Researcher: The target is a bacterial HTH araC/xylS-type domain-containing protein, with this sequence: MSIQLKQLGFELLDDTRKQQIEKIKSVVIEHVHYSTDKKFPFAEIISKALHKEYSQLSKLFSETEGVTIEHYVIIQKIEKAKELLAYNEMNLNEISFKLGYSSVAHLSTQFKKVTGFTPSQFKAQGIHLRKSISDL

The starting minibinder is: SSRLEELARAVKEGARRALFIGDVKIIAKEIKERFRGESKEWWISALKFLAEFLRTDKELTLLERYYFHKILKHLAELVQ

Predicted complex (target, then binder):
């Protein structure tokens, strides 16, 4: 990455900061996509995993990724919800429970806020996309 | 409209049509190819323009903004 791209905020991170960002993402992805534990005190977990104050990690993450860690967690939950809807493996009650939402209404409201689609609208889109991919 | 405005619309449309995070890398490659022939210096200016476009945009959802940002990161990598 050139010096000119650094001026844009699209900088190449040094190895240490790159490793910190990837570790934060790994912690979030592991919990949201693979953990059965519905409690996710991510600030505490991330701070312990990287042996650094959360505020420092949060600042680095938002400057690098363009979203807060809090928003990244939401994004990862919604990405997982999209996956589960697209594969038609779970109903909305099961998805909301799996992802730690208080209700289907809570999941549906956040899903629409984040994606611009309701879960039902997205599911229709996902079915169409799968058919298009298989035709290729 | 200008070439830079055409690019911003293409990235915004790409961010909106992406269904999954995996789509954004493919979209970035398609955009880079659509604008092939532009110099590295043009692309550095273009990335500045796109970053400002995203910062001031009020229409994109949280996920679309994240996808736009990721498209920009992939474009920056391709410019190298």
């Amino acid at each position: 990455m050139s010096i000119q791209l650094k001026q844009l905020g699209f900088e190449l991170l040094d190895d240490t900061r790159k490793q910190q960002i990837e570790k934060i993402k790994s912690v979030v992805i592991e919990h949201v996509h693979y953990s059965t534990d519905k409690k996710f005190p991510f600030a505490e977990i991330i701070s312990k995993a990287l042996h650094k104050e959360y505020s420092q990690l949060s600042k680095l993450f938002s400057e690098t990724e363009g979203v807060t860690i809090e928003h990244y967690v939401i994004i990862q939950k919604i990405e997982k919800a999209k996956e589960l809807l697209a594969y038609n493996e779970m109903n909305l009650n099961e998805i909301s429970f799996k992802l730690g939402y208080s209700s289907v209404a809570h999941l549906s409201t956040q899903f629409k806020k984040v994606t611009g689609f309701t879960p039902s609208q997205f599911k229709a889109q996902g079915i169409h996309l799968r058919k298009s991919i298989s035709d290729l | 409209s200008s070439r830079l405005e055409e690019l911003a619309r293409a990235v915004k449309e790409g961010a909106r049509r992406a269904l999954f995070i995996g789509d954004v890398k493919i979209i970035a490659k398609e955009i880079k190819e659509r604008f092939r022939g532009e110099s590295k210096e043009w692309w550095i200016s273009a990335l500045k323009f796109l970053a400002e476009f995203l910062r001031t945009d009020k229409e994109l959802t949280l996920l679309e903004r994240y996808y736009f940002h990721k498209i920009l990161k992939h474009l920056a990598e391709l410019v190298q």

Modeller: All structures and effects here are computed predictions, and none has been confirmed by experiment.

Researcher: Binder Glu64, in helix 4, only grazes the target's Val114 and Thr115. What does Glu64→Tyr do?

Modeller: It is expected to help, and becomes the running best. Tyr64 makes no consistent contact with the target, so the contacts don't explain the gain.

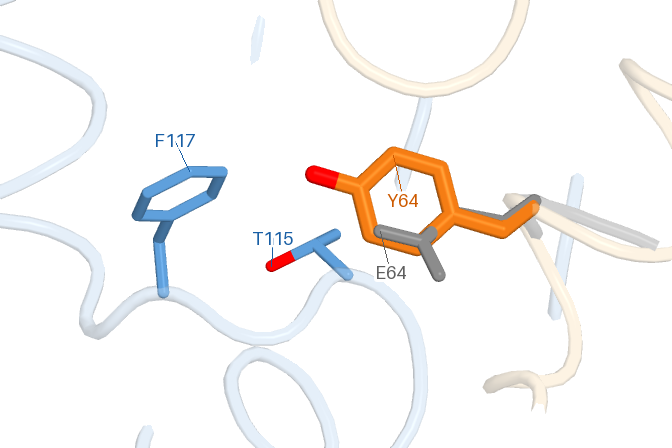
Glu64→Tyr near target Thr115 and Phe117, with the old side chain gray, the new one orange and target residues blue. The close-ups each come from a single predicted structure, whose polar contacts are dashed; a bond that most other predictions lack is treated as absent in the text.

Researcher: What about Ala51→Glu, in helix 3? The alanine rests against target Leu8 and Phe10.

Modeller: Little change is expected, so the running best stays. Glu51 keeps Phe10 but loses Leu8. The position may be exposed enough for the charge to remain in water.

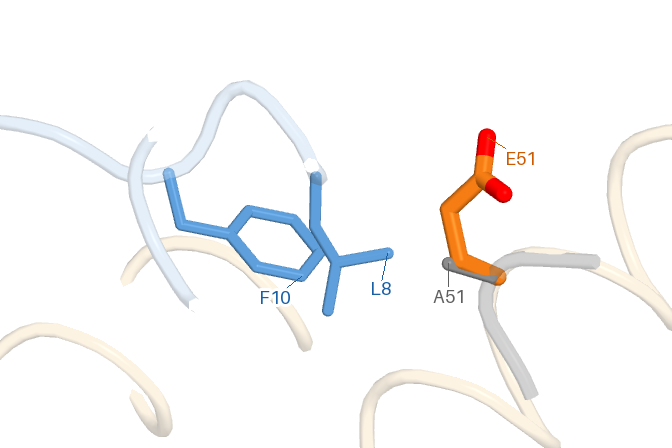
Ala51→Glu beside target Leu8 and Phe10.

Researcher: Loop residue Phe20 lies against target Lys82 and Phe122, while Tyr67 in helix 4 hydrogen-bonds to target Glu79 and Lys82. How does Phe20→Leu + Tyr67→Phe fare?

Modeller: The pair is expected to hurt and is dropped. Leu20 touches target Phe122 and Gln125, while Phe67, lacking the hydroxyl, trades its hydrogen bonds for contact with target Arg130 and Leu136. Losing those bonds is a plausible cost, but either mutation could be responsible.

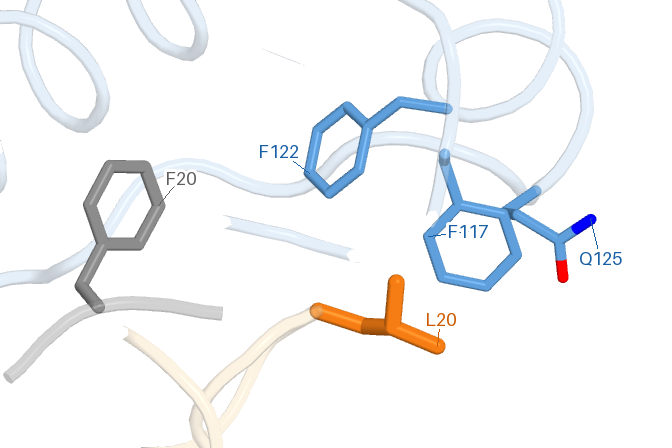
Phe20→Leu near target Phe117, Phe122 and Gln125, with the old binder laid onto the new pose.

Researcher: And Leu62→Thr? That helix 4 leucine sits against target His71 and Ile75.

Modeller: This is expected to hurt, so the leucine stays. Thr62 only brushes target His71, Ile75 and Val114. It is probably too short and polar to cover this largely hydrophobic patch.

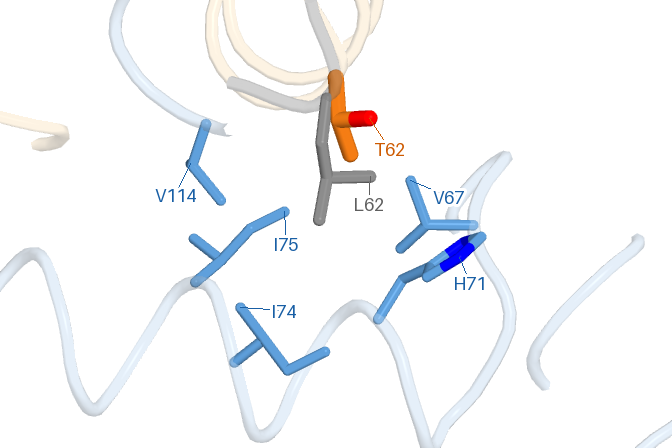
Leu62→Thr facing target His71, Ile75 and Val114.

Researcher: His69, in helix 4, leans on target Glu65 and hydrogen-bonds to its backbone. What happens with His69→Arg?

Modeller: The expected effect is neutral, and it isn't kept. Arg69 bonds to the backbone of target Thr64 and Glu65 and also touches Gly66. The extra contacts may be offset by the cost of immobilizing a flexible side chain.

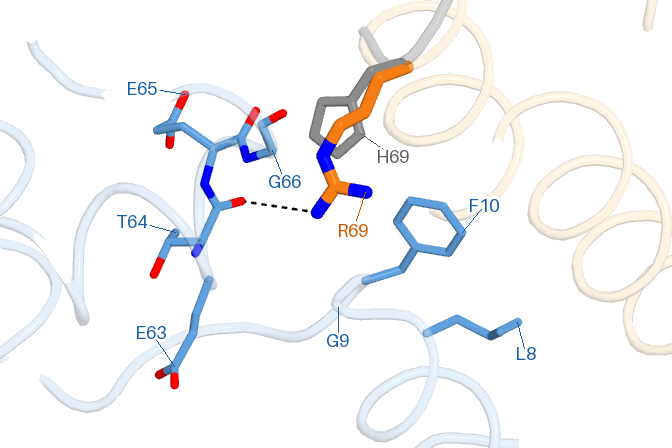
His69→Arg beside target Thr64, Glu65 and Gly66.

Researcher: Leu63, also in helix 4, nestles against target Ile75, Val114 and Thr115, with a backbone-to-backbone hydrogen bond to Val114. What of Leu63→His?

Modeller: Expect it to hurt; the running best is unchanged. His63 retains those contacts, reaches target Ile78 and Glu79, and hydrogen-bonds to Lys82 and the Ile75 backbone. More contacts need not be better: burying a polar ring among hydrophobic side chains probably costs more than the bonds repay.

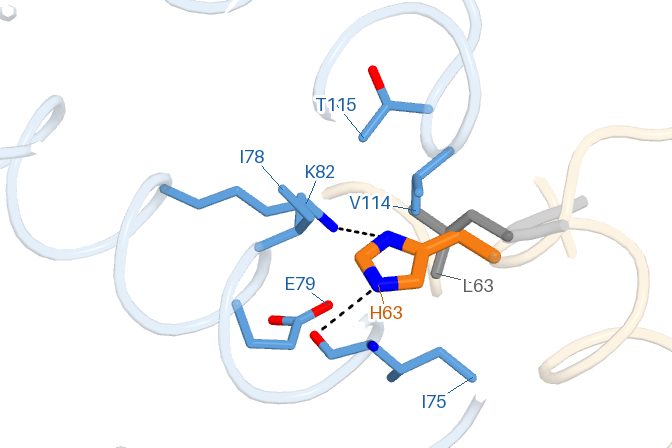
Leu63→His among target Ile75, Ile78, Glu79, Lys82 and Val114.

Researcher: Consider Leu19→Asn + Leu62→Val. Leu19, in helix 1, touches target Phe122, Gln125 and Leu129, and its backbone bonds to Lys82. Leu62 covers target His71 and Ile75.

Modeller: This mutant is expected to hurt badly and is discarded. No reliable binding arrangement emerges. Two hydrophobic contacts are likely weakened at once, one by polarity and one by shortening, though their shares can't be separated.

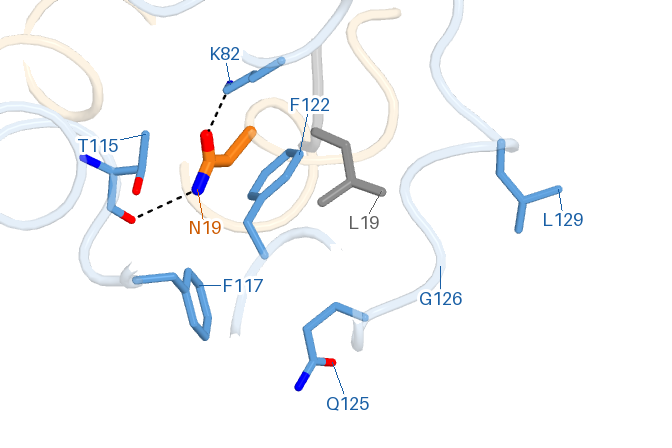
Leu19→Asn near target Lys82, Phe122, Gln125 and Leu129.

Researcher: How about Leu54→Arg + Ala76→Val? Leu54, in helix 3, has no lasting target contact, and Ala76, in helix 4, touches target Phe10.

Modeller: Together they are expected to help, giving a new running best. The binder shifts on the target. Arg54 lies against target Gly66 and hydrogen-bonds to its backbone, while Val76 offers Phe10 a larger hydrophobic group. Binder Phe20 leaves target Lys82 and gains Phe117 and Gln125. Either mutation, or the shift, could account for the gain.

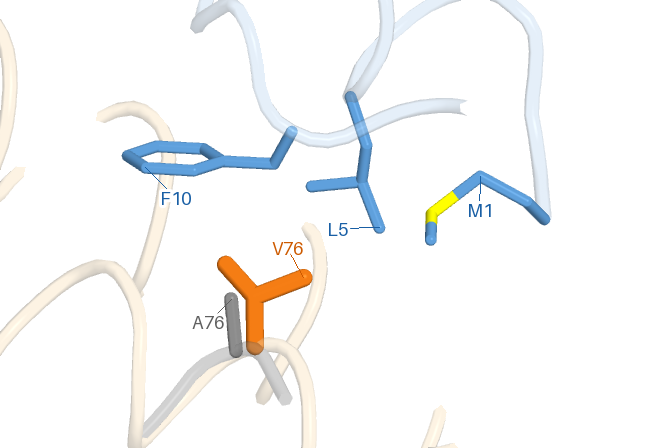
Ala76→Val near target Met1, Leu5 and Phe10.

Researcher: Binder Leu62 now contacts target His71, Ile74, Ile75 and Val114, and Tyr67 bonds to target Glu79. What does Leu62→Lys + Tyr67→Val give?

Modeller: It is expected to hurt severely, with no dependable pose, and neither mutation is kept. Lysine would bring charge into a hydrophobic patch, and valine cannot supply the tyrosine's hydrogen bond. Both could contribute.

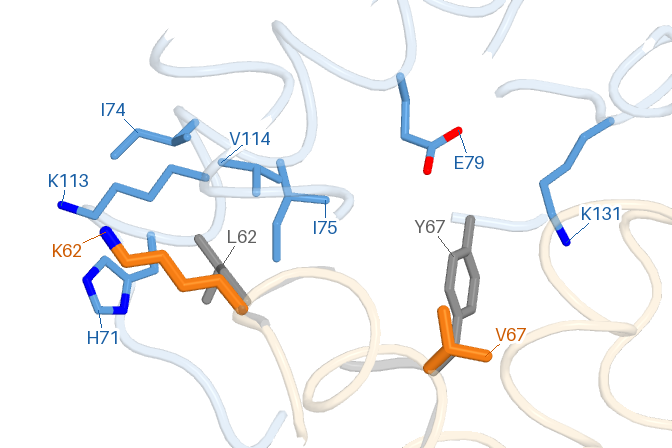
Leu62→Lys + Tyr67→Val near target His71, Ile75, Glu79 and Val114, with the mutant laid onto the earlier design's pose.

Researcher: And Lys48→Leu + Arg54→Tyr + Leu63→Lys? Lys48, in helix 3, touches target Gln4, Arg54 bonds to target Gly66, and Leu63 meets target Ile75 and Val114.

Modeller: These are expected to hurt a great deal and are set aside. The complex has no trustworthy placement. Lysine at 63 is a suspect, given how histidine fared there, but the other mutations may matter too.

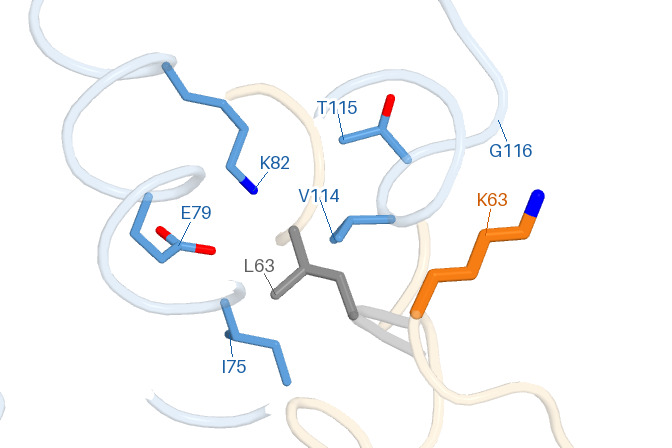
Leu63→Lys near target Ile75, Glu79, Lys82 and Val114.

Researcher: What about Ile21→Ala + Lys40→Arg + Leu72→Met? Loop residue Ile21 touches target Ile127, Lys40 in helix 3 has no regular partner, and Leu72 in helix 4 meets target Phe10.

Modeller: The combination is expected to help and becomes the running best. Ala21 skims target His128, Leu129 and Lys131, Arg40 grazes target Met1, and Met72 stays on Phe10. Binder Leu19 regains contact with target Phe122. A smaller residue at 21 may let the loop settle, or flexible methionine may fit Phe10 better, but no mutation is isolated.

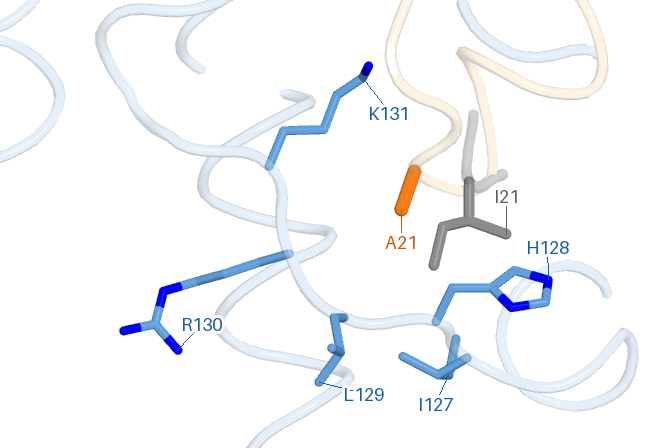
Ile21→Ala beside target Ile127, His128, Leu129 and Lys131.

Researcher: Binder His69 now touches target Phe10, Glu65 and Gly66 and bonds to the Thr64 backbone. Does His69→Phe change anything?

Modeller: No real difference is expected, so histidine stays. Phe69 lies against the same residues without the hydrogen bond. As arginine was also tolerated, this site seems to accept varied large side chains.

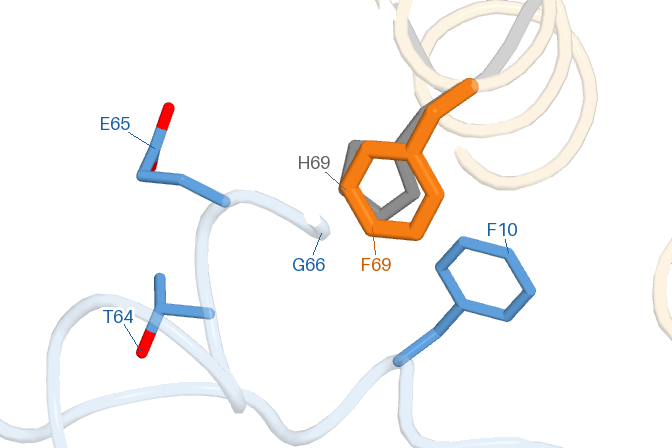
His69→Phe against target Phe10, Thr64, Glu65 and Gly66.

Researcher: What of Val24→Pro + Ala51→Lys + His69→Phe? Val24, in helix 2, has no steady partner, Ala51 now just brushes target Leu8, and His69 sits as before.

Modeller: Again the expected effect is neutral, and nothing is carried forward. Pro24 still has no stable contact, Phe69 sits as it did alone, and Lys51 touches target Leu8 and bonds to its backbone. Binder Leu47 and Lys48 lose target Leu5 and Gln4, respectively, perhaps cancelling any gain.

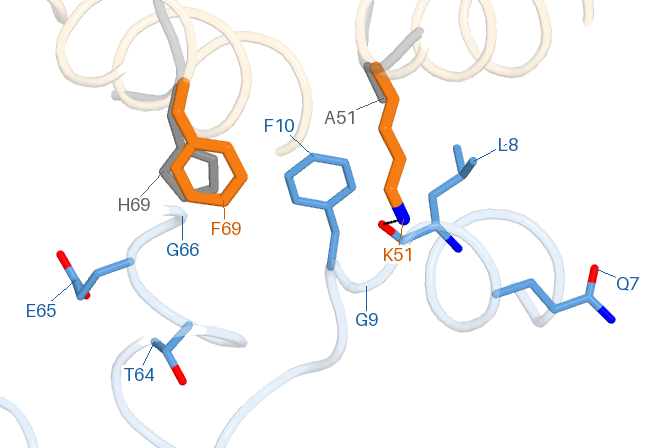
His69→Phe and Ala51→Lys near target Leu8, Phe10, Thr64 and Glu65.

Researcher: Loop residue Gly22 makes a backbone hydrogen bond to target Lys131, and Ala51 grazes target Leu8. How does Gly22→Ala + Ala51→Lys do?

Modeller: That is expected to hurt greatly and is rejected. Lys51 behaves as in the previous mutant, but Ala22 loses the bond to Lys131. Suspicion falls on position 22, where the loop may need a backbone shape that glycine adopts more easily.

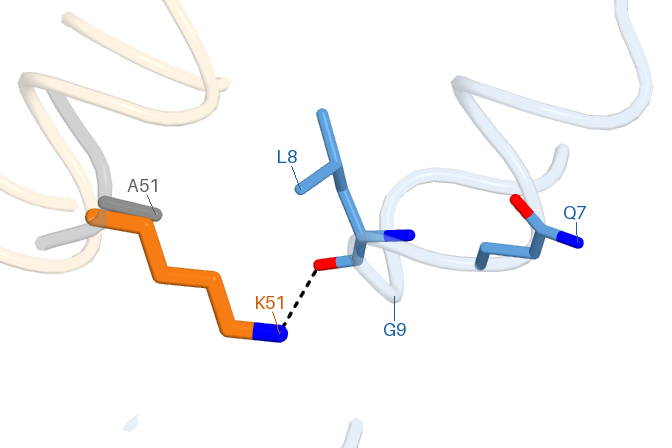
Ala51→Lys near target Gln7, Leu8 and Gly9.

Researcher: And Ala51→Lys alone, replacing that light touch on target Leu8?

Modeller: It is expected to make little difference and isn't adopted. Lys51 bonds to the Leu8 backbone, while the binder's contacts with target Leu5 and Gln4 lapse, as does His69's with target Phe10. This points to Gly22→Ala as the source of the previous large loss.

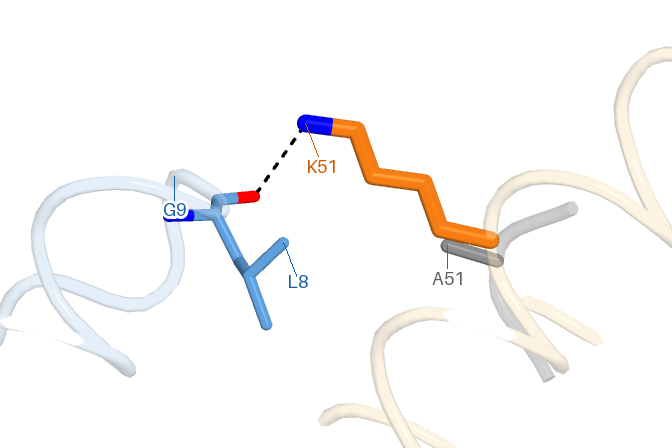
Ala51→Lys beside target Leu8 and Gly9.

Researcher: Ala18, in helix 1, bonds through its backbone to target Lys131, and Ile44, in helix 3, skims target Ser2, Gln4 and Leu5. What about Ala18→Tyr + Ile44→Asn?

Modeller: They are expected to hurt, so the running best stands. Tyr18 keeps the bond and leans on Lys131, and Asn44 touches Gln4. Binder Leu47 loses target Leu5, and Leu62 loses target Val114. Poorer hydrophobic packing may be the cost, though which mutation causes it is unclear.

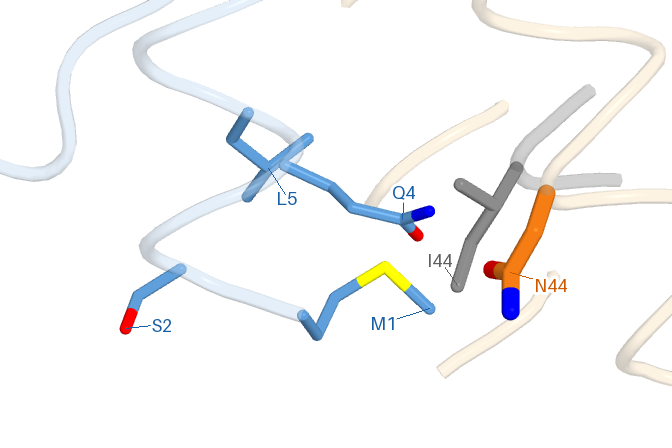
Ile44→Asn near target Met1, Ser2, Gln4 and Leu5.

Researcher: What does Leu19→Tyr do? The leucine now fits against target Thr115, Phe117 and Phe122, its backbone bonded to Lys82.

Modeller: It is expected to hurt heavily, and leucine is retained. Tyr19 only grazes Lys82 and Thr115, losing both phenylalanines and the hydrogen bond. Its long, rigid side chain probably doesn't fit the space leucine fills.

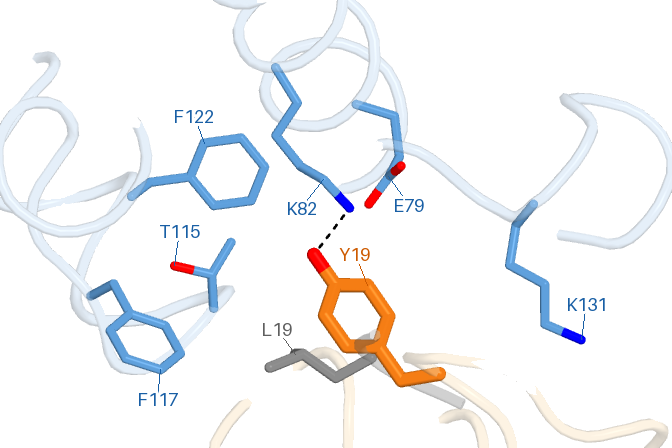
Leu19→Tyr near target Lys82, Thr115, Phe117 and Phe122.

Researcher: And Leu19→Ile + Tyr66→Phe + Tyr67→Phe? Leu19 sits as just described. Tyr66, in helix 4, touches target Val67, Tyr72, Ile75 and Leu136 and bonds to the Leu136 backbone, while Tyr67 bonds to target Glu79.

Modeller: This mutant is expected to hurt and isn't kept. Ile19 holds the backbone bond but loses its packing, suggesting that shape matters as well as hydrophobicity. Phe66 packs as before, Phe67 meets target Arg130 and Leu136, and both hydroxyl bonds disappear. Any of these losses could contribute.

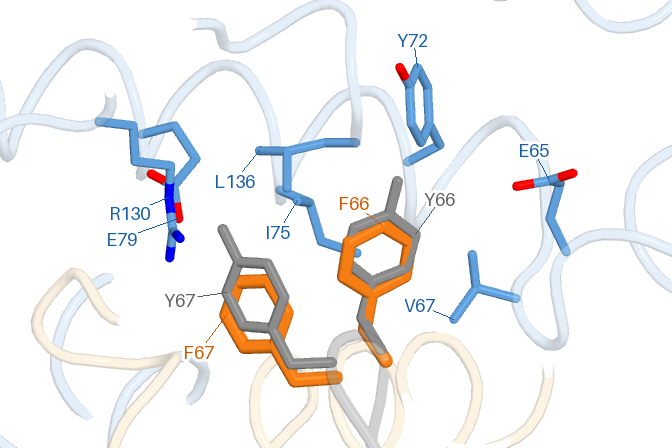
Tyr66→Phe + Tyr67→Phe near target Val67, Tyr72, Ile75, Glu79 and Leu136.

Researcher: Which design is best overall?

Modeller: The one carrying Glu64→Tyr + Leu54→Arg + Ala76→Val + Ile21→Ala + Lys40→Arg + Leu72→Met, whose confidently modelled interface is predicted to be far better than the start's: SSRLEELARAVKEGARRALFAGDVKIIAKEIKERFRGESREWWISALKFLAEFRRTDKELTLLYRYYFHKIMKHLVELVQ

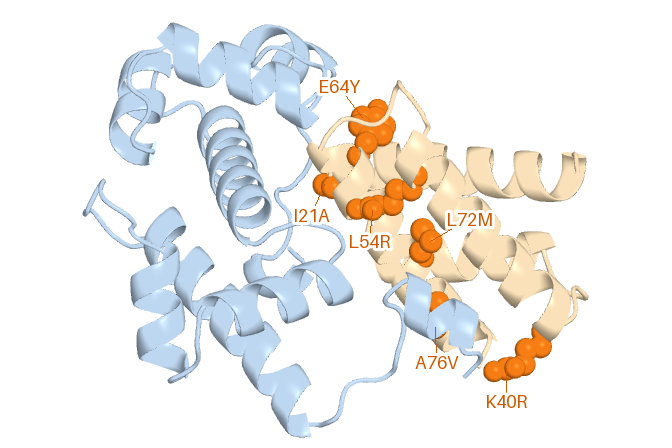
The whole final complex, with the target pale blue, the binder pale orange and side chains that differ from the start as orange spheres.

Researcher: What does this target want from a binder?

Modeller: The predictions favor well-fitted hydrophobic side chains on three patches. Binder Leu62 and Leu63, beside Tyr66, cover the target surface around Ile75 and Val114. Binder Leu19 and Phe20 meet target Phe117 and Phe122. Binder Met72 and Val76 lie against target Phe10, though their benefit appears only alongside other mutations.

Around these, the predictions favor glycine at binder position 22, with its backbone bond to target Lys131. With less certainty, they favor arginine at 54 for the target's Gly66 backbone, and tyrosines at 66 and 67 for target Leu136 and Glu79. Binder positions 51 and 69 tolerate varied chemistry without improving.

They argue against shorter, polar or charged residues at 62, polar or charged ones at 63, replacing Leu19 even with another bulky residue, and adding a side chain at 22. Extra hydrogen bonds alone are no assurance of better predicted binding.